Client: The target is bacterial RNA polymerase subunit sigma-24.

Target sequence: MMKFWANTKLWFQQAVDKYQRPLTRYARGILRNLEPAREVVQESFLRLWKNGEVESGNPLRIWLYRTTRNLAIDHLRKEGRMESLSENDEEQLPCPEQMPSEALEKKQASKNIMSEVDSLPAKYQEVLRLKFQEELSYKEISEVTGHSVSHVGVLLHTAILNLRQSLAQSGGRNEG

Starting binder: SKSKEAIDAAEKIAKAAKKAGYIKDEEEESKFLKAVRKYVGNLSEHYLRFSQIGDPAVLEFLAFQFAQRAERLEQ

Consultant: Every structure and every effect on binding described here comes from computation, with no experiment behind it.

Client: What happens with Leu62 to Ala, in the binder's fourth helix?

Consultant: Predicted affinity falls. Leu62 only grazes target Gln42, yet with alanine the model cannot place the binder reliably. So small a contact hardly explains that; the leucine may support the binder's own fold.

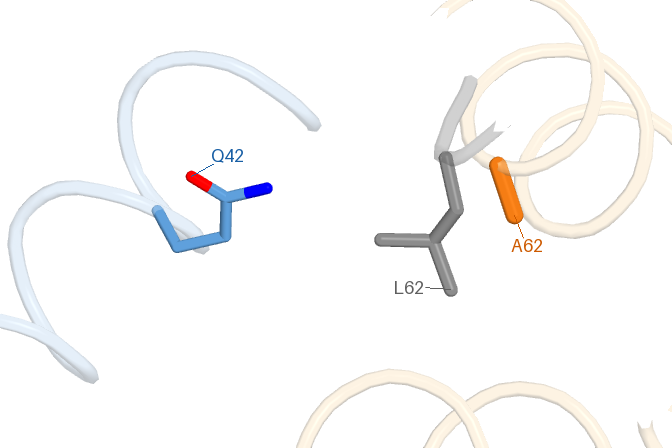
Leu62 to Ala near target Gln42, with the old side chain gray, the new one orange and target residues blue. The close-ups each come from a single predicted structure, whose polar contacts are dashed; some don't hold up in repeat predictions, and the text doesn't count them.

Client: And His46 to Met, in the third helix?

Consultant: Predicted affinity is about the same. Histidine rests against target Glu39, while the flexible methionine also reaches target Gln42, and a backbone hydrogen bond appears between binder Ala57 and target Trp49. These additions bring no clear benefit, so His46 stays.

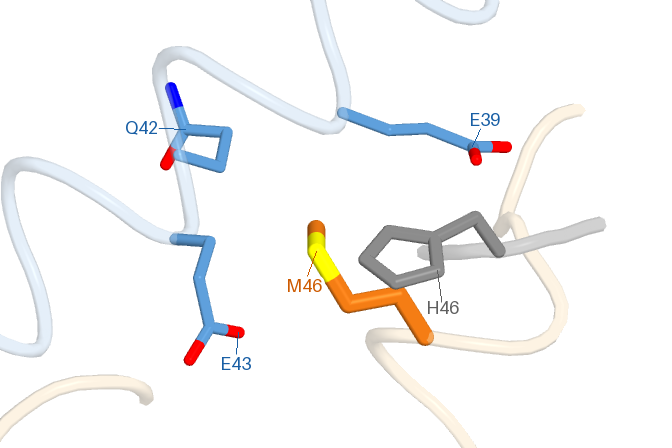
His46 to Met, with target Glu39, Gln42 and Glu43.

Client: What about Asp55 to His, in the loop before the fourth helix?

Consultant: This candidate is expected to be a weaker binder. Asp55 forms a salt bridge with target Lys50, and with histidine no dependable arrangement emerges. Losing the negative charge beside that lysine is a plausible cause.

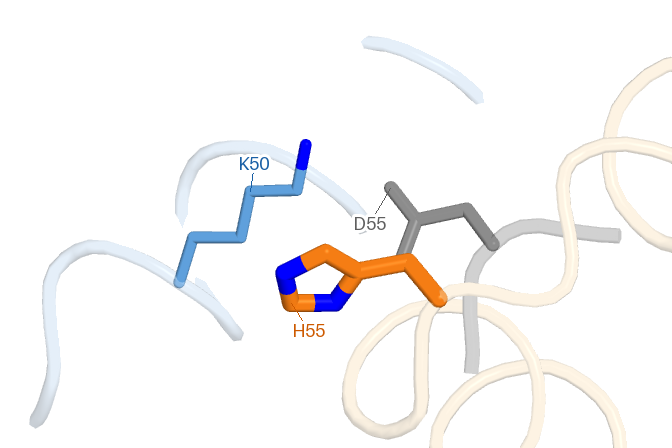
Asp55 to His beside target Lys50.

Client: How does Gln68 to Val fare, in the fourth helix?

Consultant: Predicted affinity rises sharply. Glutamine lies against target Trp5 and Gln13 and hydrogen-bonds to the latter. Valine touches both without that bond, and binder Ala67 loses contact with Trp5. A compact nonpolar group probably suits the tryptophan's surroundings better than an amide that must shed water. This candidate becomes the parent sequence.

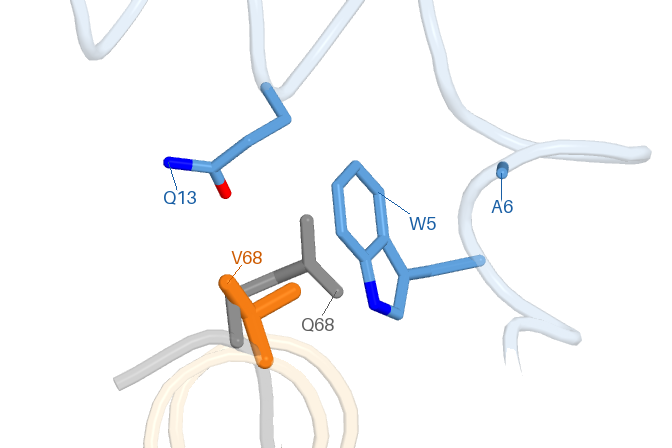
Gln68 to Val, with target Trp5, Ala6 and Gln13.

Client: What does Asn42 to Leu do, in the binder's second helix?

Consultant: By the model, binding is about as likely as before. Neither residue keeps a lasting contact with the target. A salt bridge shows up elsewhere, from binder Glu28 to target Lys3, without evident benefit. Asn42 is retained.

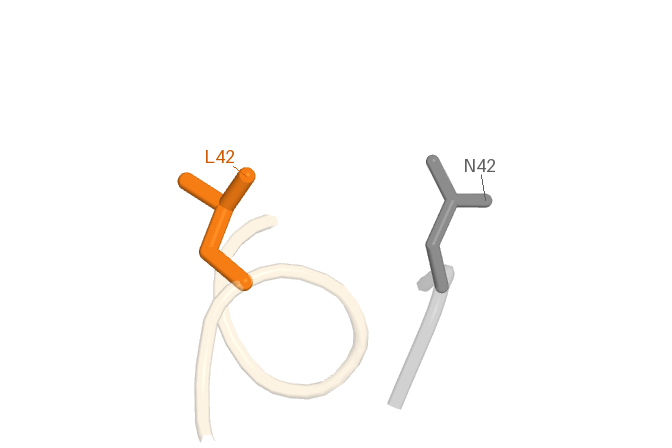
Asn42 to Leu, with the old binder laid onto the new pose and no target residue near enough to draw.

Client: And Glu28 to Val, in the same helix?

Consultant: Predicted affinity hardly moves. Glu28 has no stable partner in the parent sequence, and valine finds none, though binder Tyr22 and Ala67 now meet target Phe4. The intermittent bridge to Lys3 seems dispensable. The edit is not kept.

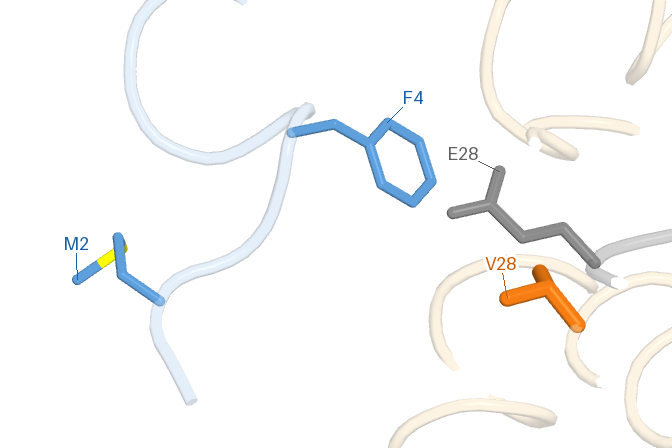
Glu28 to Val near target Met2 and Phe4.

Client: What of Phe64 to Asp together with Gln65 to Tyr, both in the fourth helix?

Consultant: The pair is computed to be strongly unfavorable. Phe64 nestles among target Trp5, Lys9, Phe12, Gln13 and Trp49, whereas Gln65 just brushes target Gln42. The candidate has no trustworthy docked position. Putting a charge into that aromatic patch is the likelier culprit, but the edits are not separated.

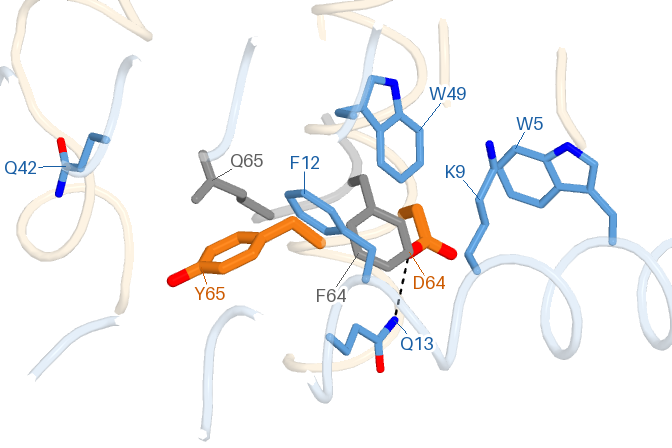
Phe64 to Asp and Gln65 to Tyr, with target Trp5, Lys9, Phe12, Gln13, Gln42 and Trp49.

Client: How about Lys24 to Gln, in the loop before the second helix?

Consultant: Predicted affinity is essentially level. Neither side chain engages the target consistently, so this charge appears to matter little. Binder Glu28 regains target Lys3 and binder Ala67 regains target Trp5, but the parent sequence stands.

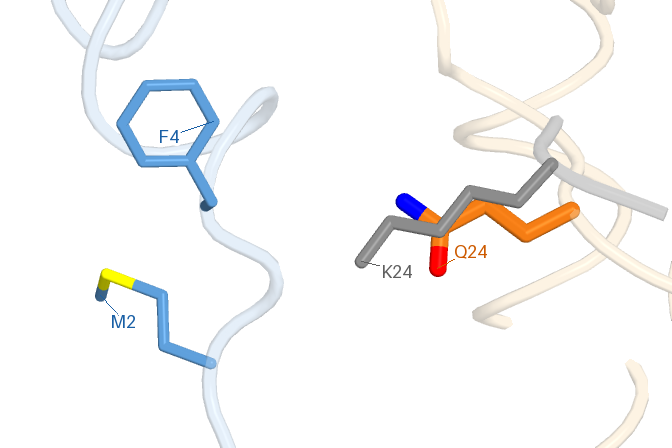
Lys24 to Gln near target Met2 and Phe4.

Client: And Gly21 to Val, in that same loop?

Consultant: The candidate is far less likely to bind, by the model. Gly21 makes no regular target contact, yet valine leaves the binder's placement uncertain. Contacts do not explain this. Glycine permits backbone angles that valine resists, and the loop may need them.

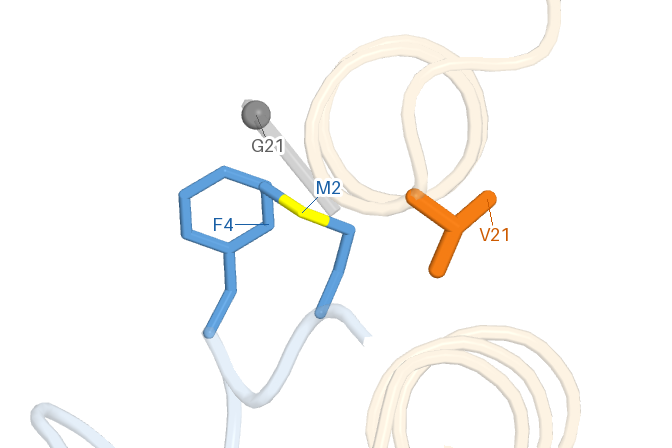
Gly21 to Val, with the variant laid onto the earlier design's pose near target Met2 and Phe4.

Client: What follows from Glu60 to Pro with Phe64 to Ile?

Consultant: Predicted affinity is much lower. Binder Glu60 leans on target Trp49 and Phe64 fills the aromatic patch; after the edits, the model settles on no convincing complex. Proline could disrupt the fourth helix, and isoleucine lacks phenylalanine's broad ring. Either or both may be responsible.

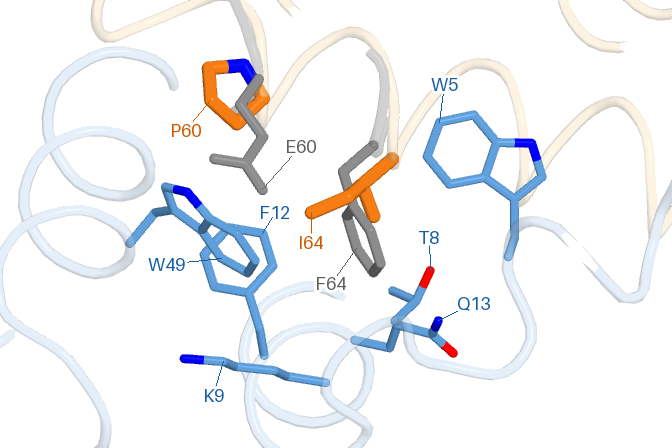
Glu60 to Pro and Phe64 to Ile, with target Trp5, Thr8, Lys9, Phe12, Gln13 and Trp49.

Client: What about Tyr47 to Leu, in the third helix?

Consultant: This is expected to be a much stronger binder. Tyrosine only skims target Gln42 in the parent sequence, while leucine sits firmly against it, and the binder shifts. The backbone at binder Asn42 and Ser44 gains hydrogen bonds to Gln42, and binder Ala67 returns to target Trp5. The smaller side chain may let that backbone approach.

The shift also costs contacts: binder His46 leaves target Glu39, Phe61 leaves target Gln42, and Asp55 loses its bridge to target Lys50, so that bridge is apparently not needed in this arrangement. This is the new parent sequence.

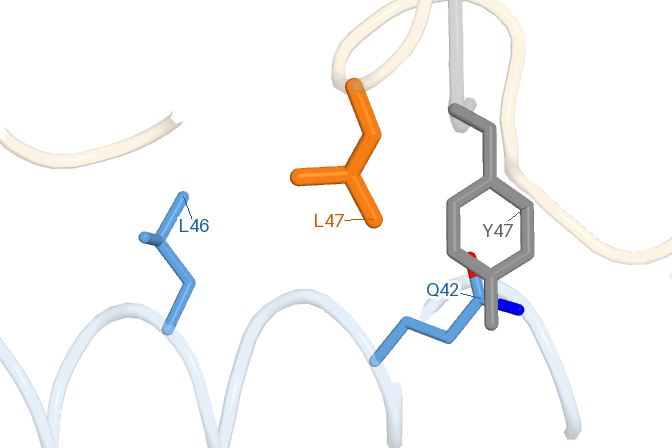
Tyr47 to Leu, with the old binder laid onto the new pose beside target Gln42 and Leu46.

Client: What happens with Val68 to Gln on this background?

Consultant: Predicted affinity drops. Glutamine keeps the contacts with target Trp5 and Gln13 and restores the hydrogen bond to Gln13. Valine is thus preferred on both backgrounds and stays; an extra hydrogen bond need not be an improvement.

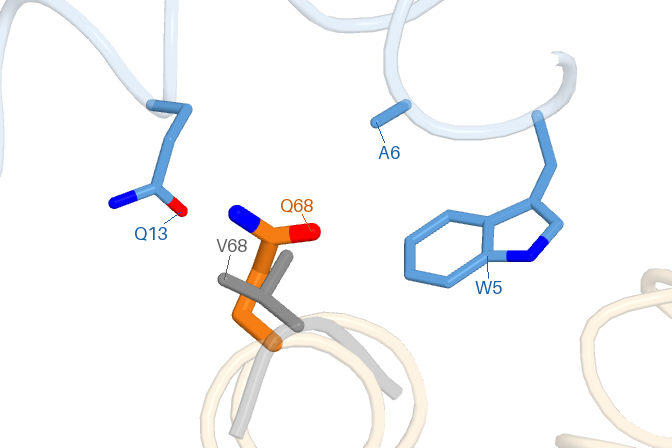
Val68 to Gln, with target Trp5, Ala6 and Gln13.

Client: And Leu47 to Phe combined with Glu60 to Asn?

Consultant: Together they are computed to be highly unfavorable. Phenylalanine touches target Leu46 as well as Gln42, but the binder moves, and its Asn42 and Ser44 lose their backbone hydrogen bonds to Gln42. The shorter Asn60 scarcely reaches target Trp49. A ring at position 47 may obstruct those bonds, as with tyrosine, though Asn60 could share the blame.

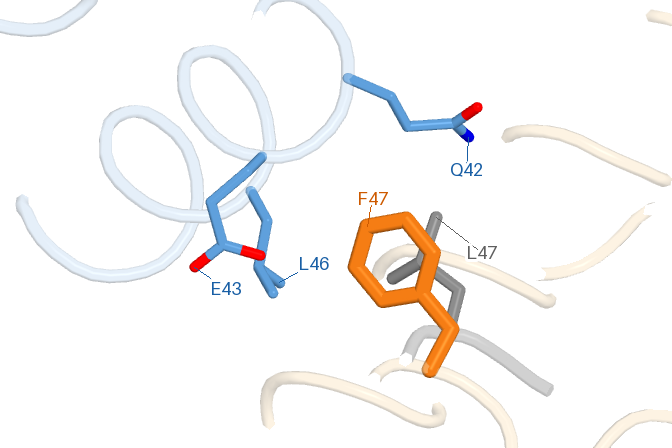
Leu47 to Phe, with target Gln42, Glu43 and Leu46.

Client: How do Phe61 to Arg and Glu71 to Gln fare, in the fourth helix?

Consultant: Predicted affinity falls steeply. Binder Phe61 sits among target Phe12, Phe45, Leu46 and Trp49, and Glu71 forms a salt bridge with target Lys3. With both replaced, no credible binding position is found. Arginine probably suits that oily pocket poorly, but removing the Glu71 charge may contribute.

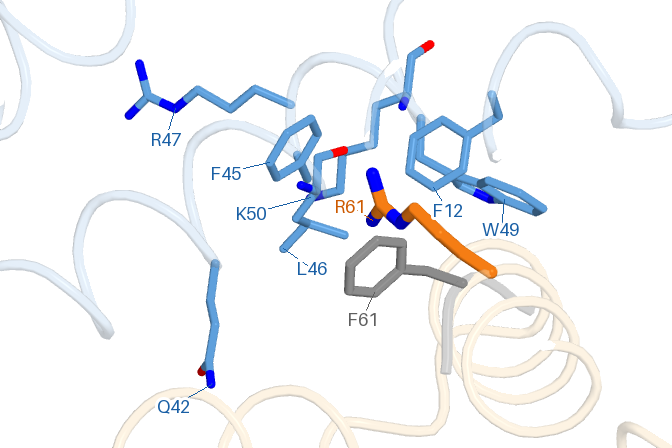
Phe61 to Arg, with the variant laid onto the earlier design's pose among target Phe12, Gln42, Phe45, Leu46, Arg47, Trp49 and Lys50.

Client: What about Leu43 to Ile, in a binder loop, with Phe50 to Arg, in the third helix?

Consultant: Predicted affinity is higher. Isoleucine, like leucine, makes only glancing contact with target Gln42. Binder Phe50 has no steady partner in the parent sequence, while arginine forms a salt bridge with target Glu43, despite the like charge of target Lys50 nearby. That bridge plausibly explains the gain, although neither edit is tested alone. Both are kept.

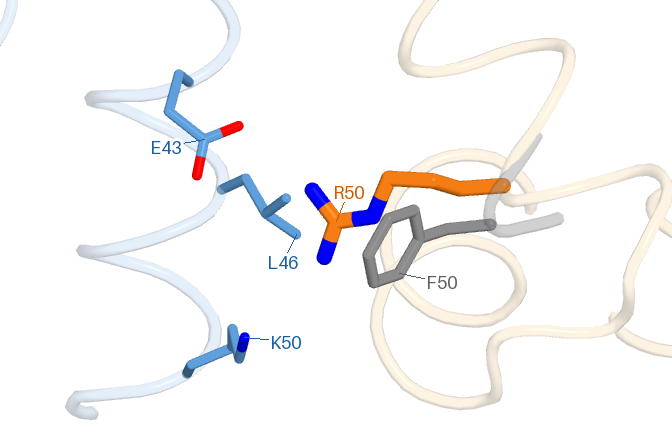
Phe50 to Arg, with target Glu43, Leu46 and Lys50.

Client: Which design is best overall?

Consultant: That candidate, which is expected to be a much stronger binder than the start. It carries Leu43 to Ile, Tyr47 to Leu, Phe50 to Arg and Gln68 to Val.

Final binder: SKSKEAIDAAEKIAKAAKKAGYIKDEEEESKFLKAVRKYVGNISEHLLRRSQIGDPAVLEFLAFQFAVRAERLEQ

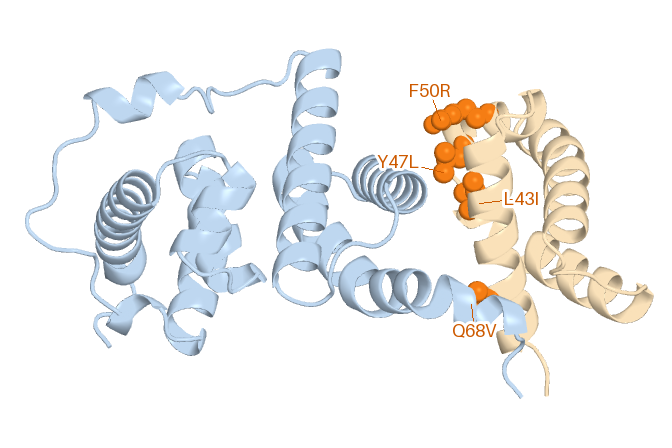
The whole final complex, with the target pale blue, the binder pale orange and side chains that differ from the start as orange spheres.

Client: So what does this target want from a binder?

Consultant: The predictions favor a nonpolar face on the binder's fourth helix. Phe61 and Phe64 cover the target's aromatic patch of Trp5, Phe12, Phe45 and Trp49, flanked by binder Val58 against target Leu46 and Glu60 against Trp49. At binder position 68, small nonpolar valine is favored over glutamine. At position 47 they favor leucine, with the backbone of binder Asn42 and Ser44 hydrogen-bonding to target Gln42.

Around the edge, the model pairs opposite charges: binder Arg50 with target Glu43, and binder Arg72 with target Asp17, though neither pair is tested separately.

The predictions disfavor tyrosine at binder position 47 and replacing Gly21 with valine, Leu62 with alanine or, in the starting arrangement, Asp55 with histidine. On evidence from paired edits only, they also argue against phenylalanine at 47, proline at 60, and giving up the rings at 61 and 64, whether for a charge or, at 64, a smaller branched side chain.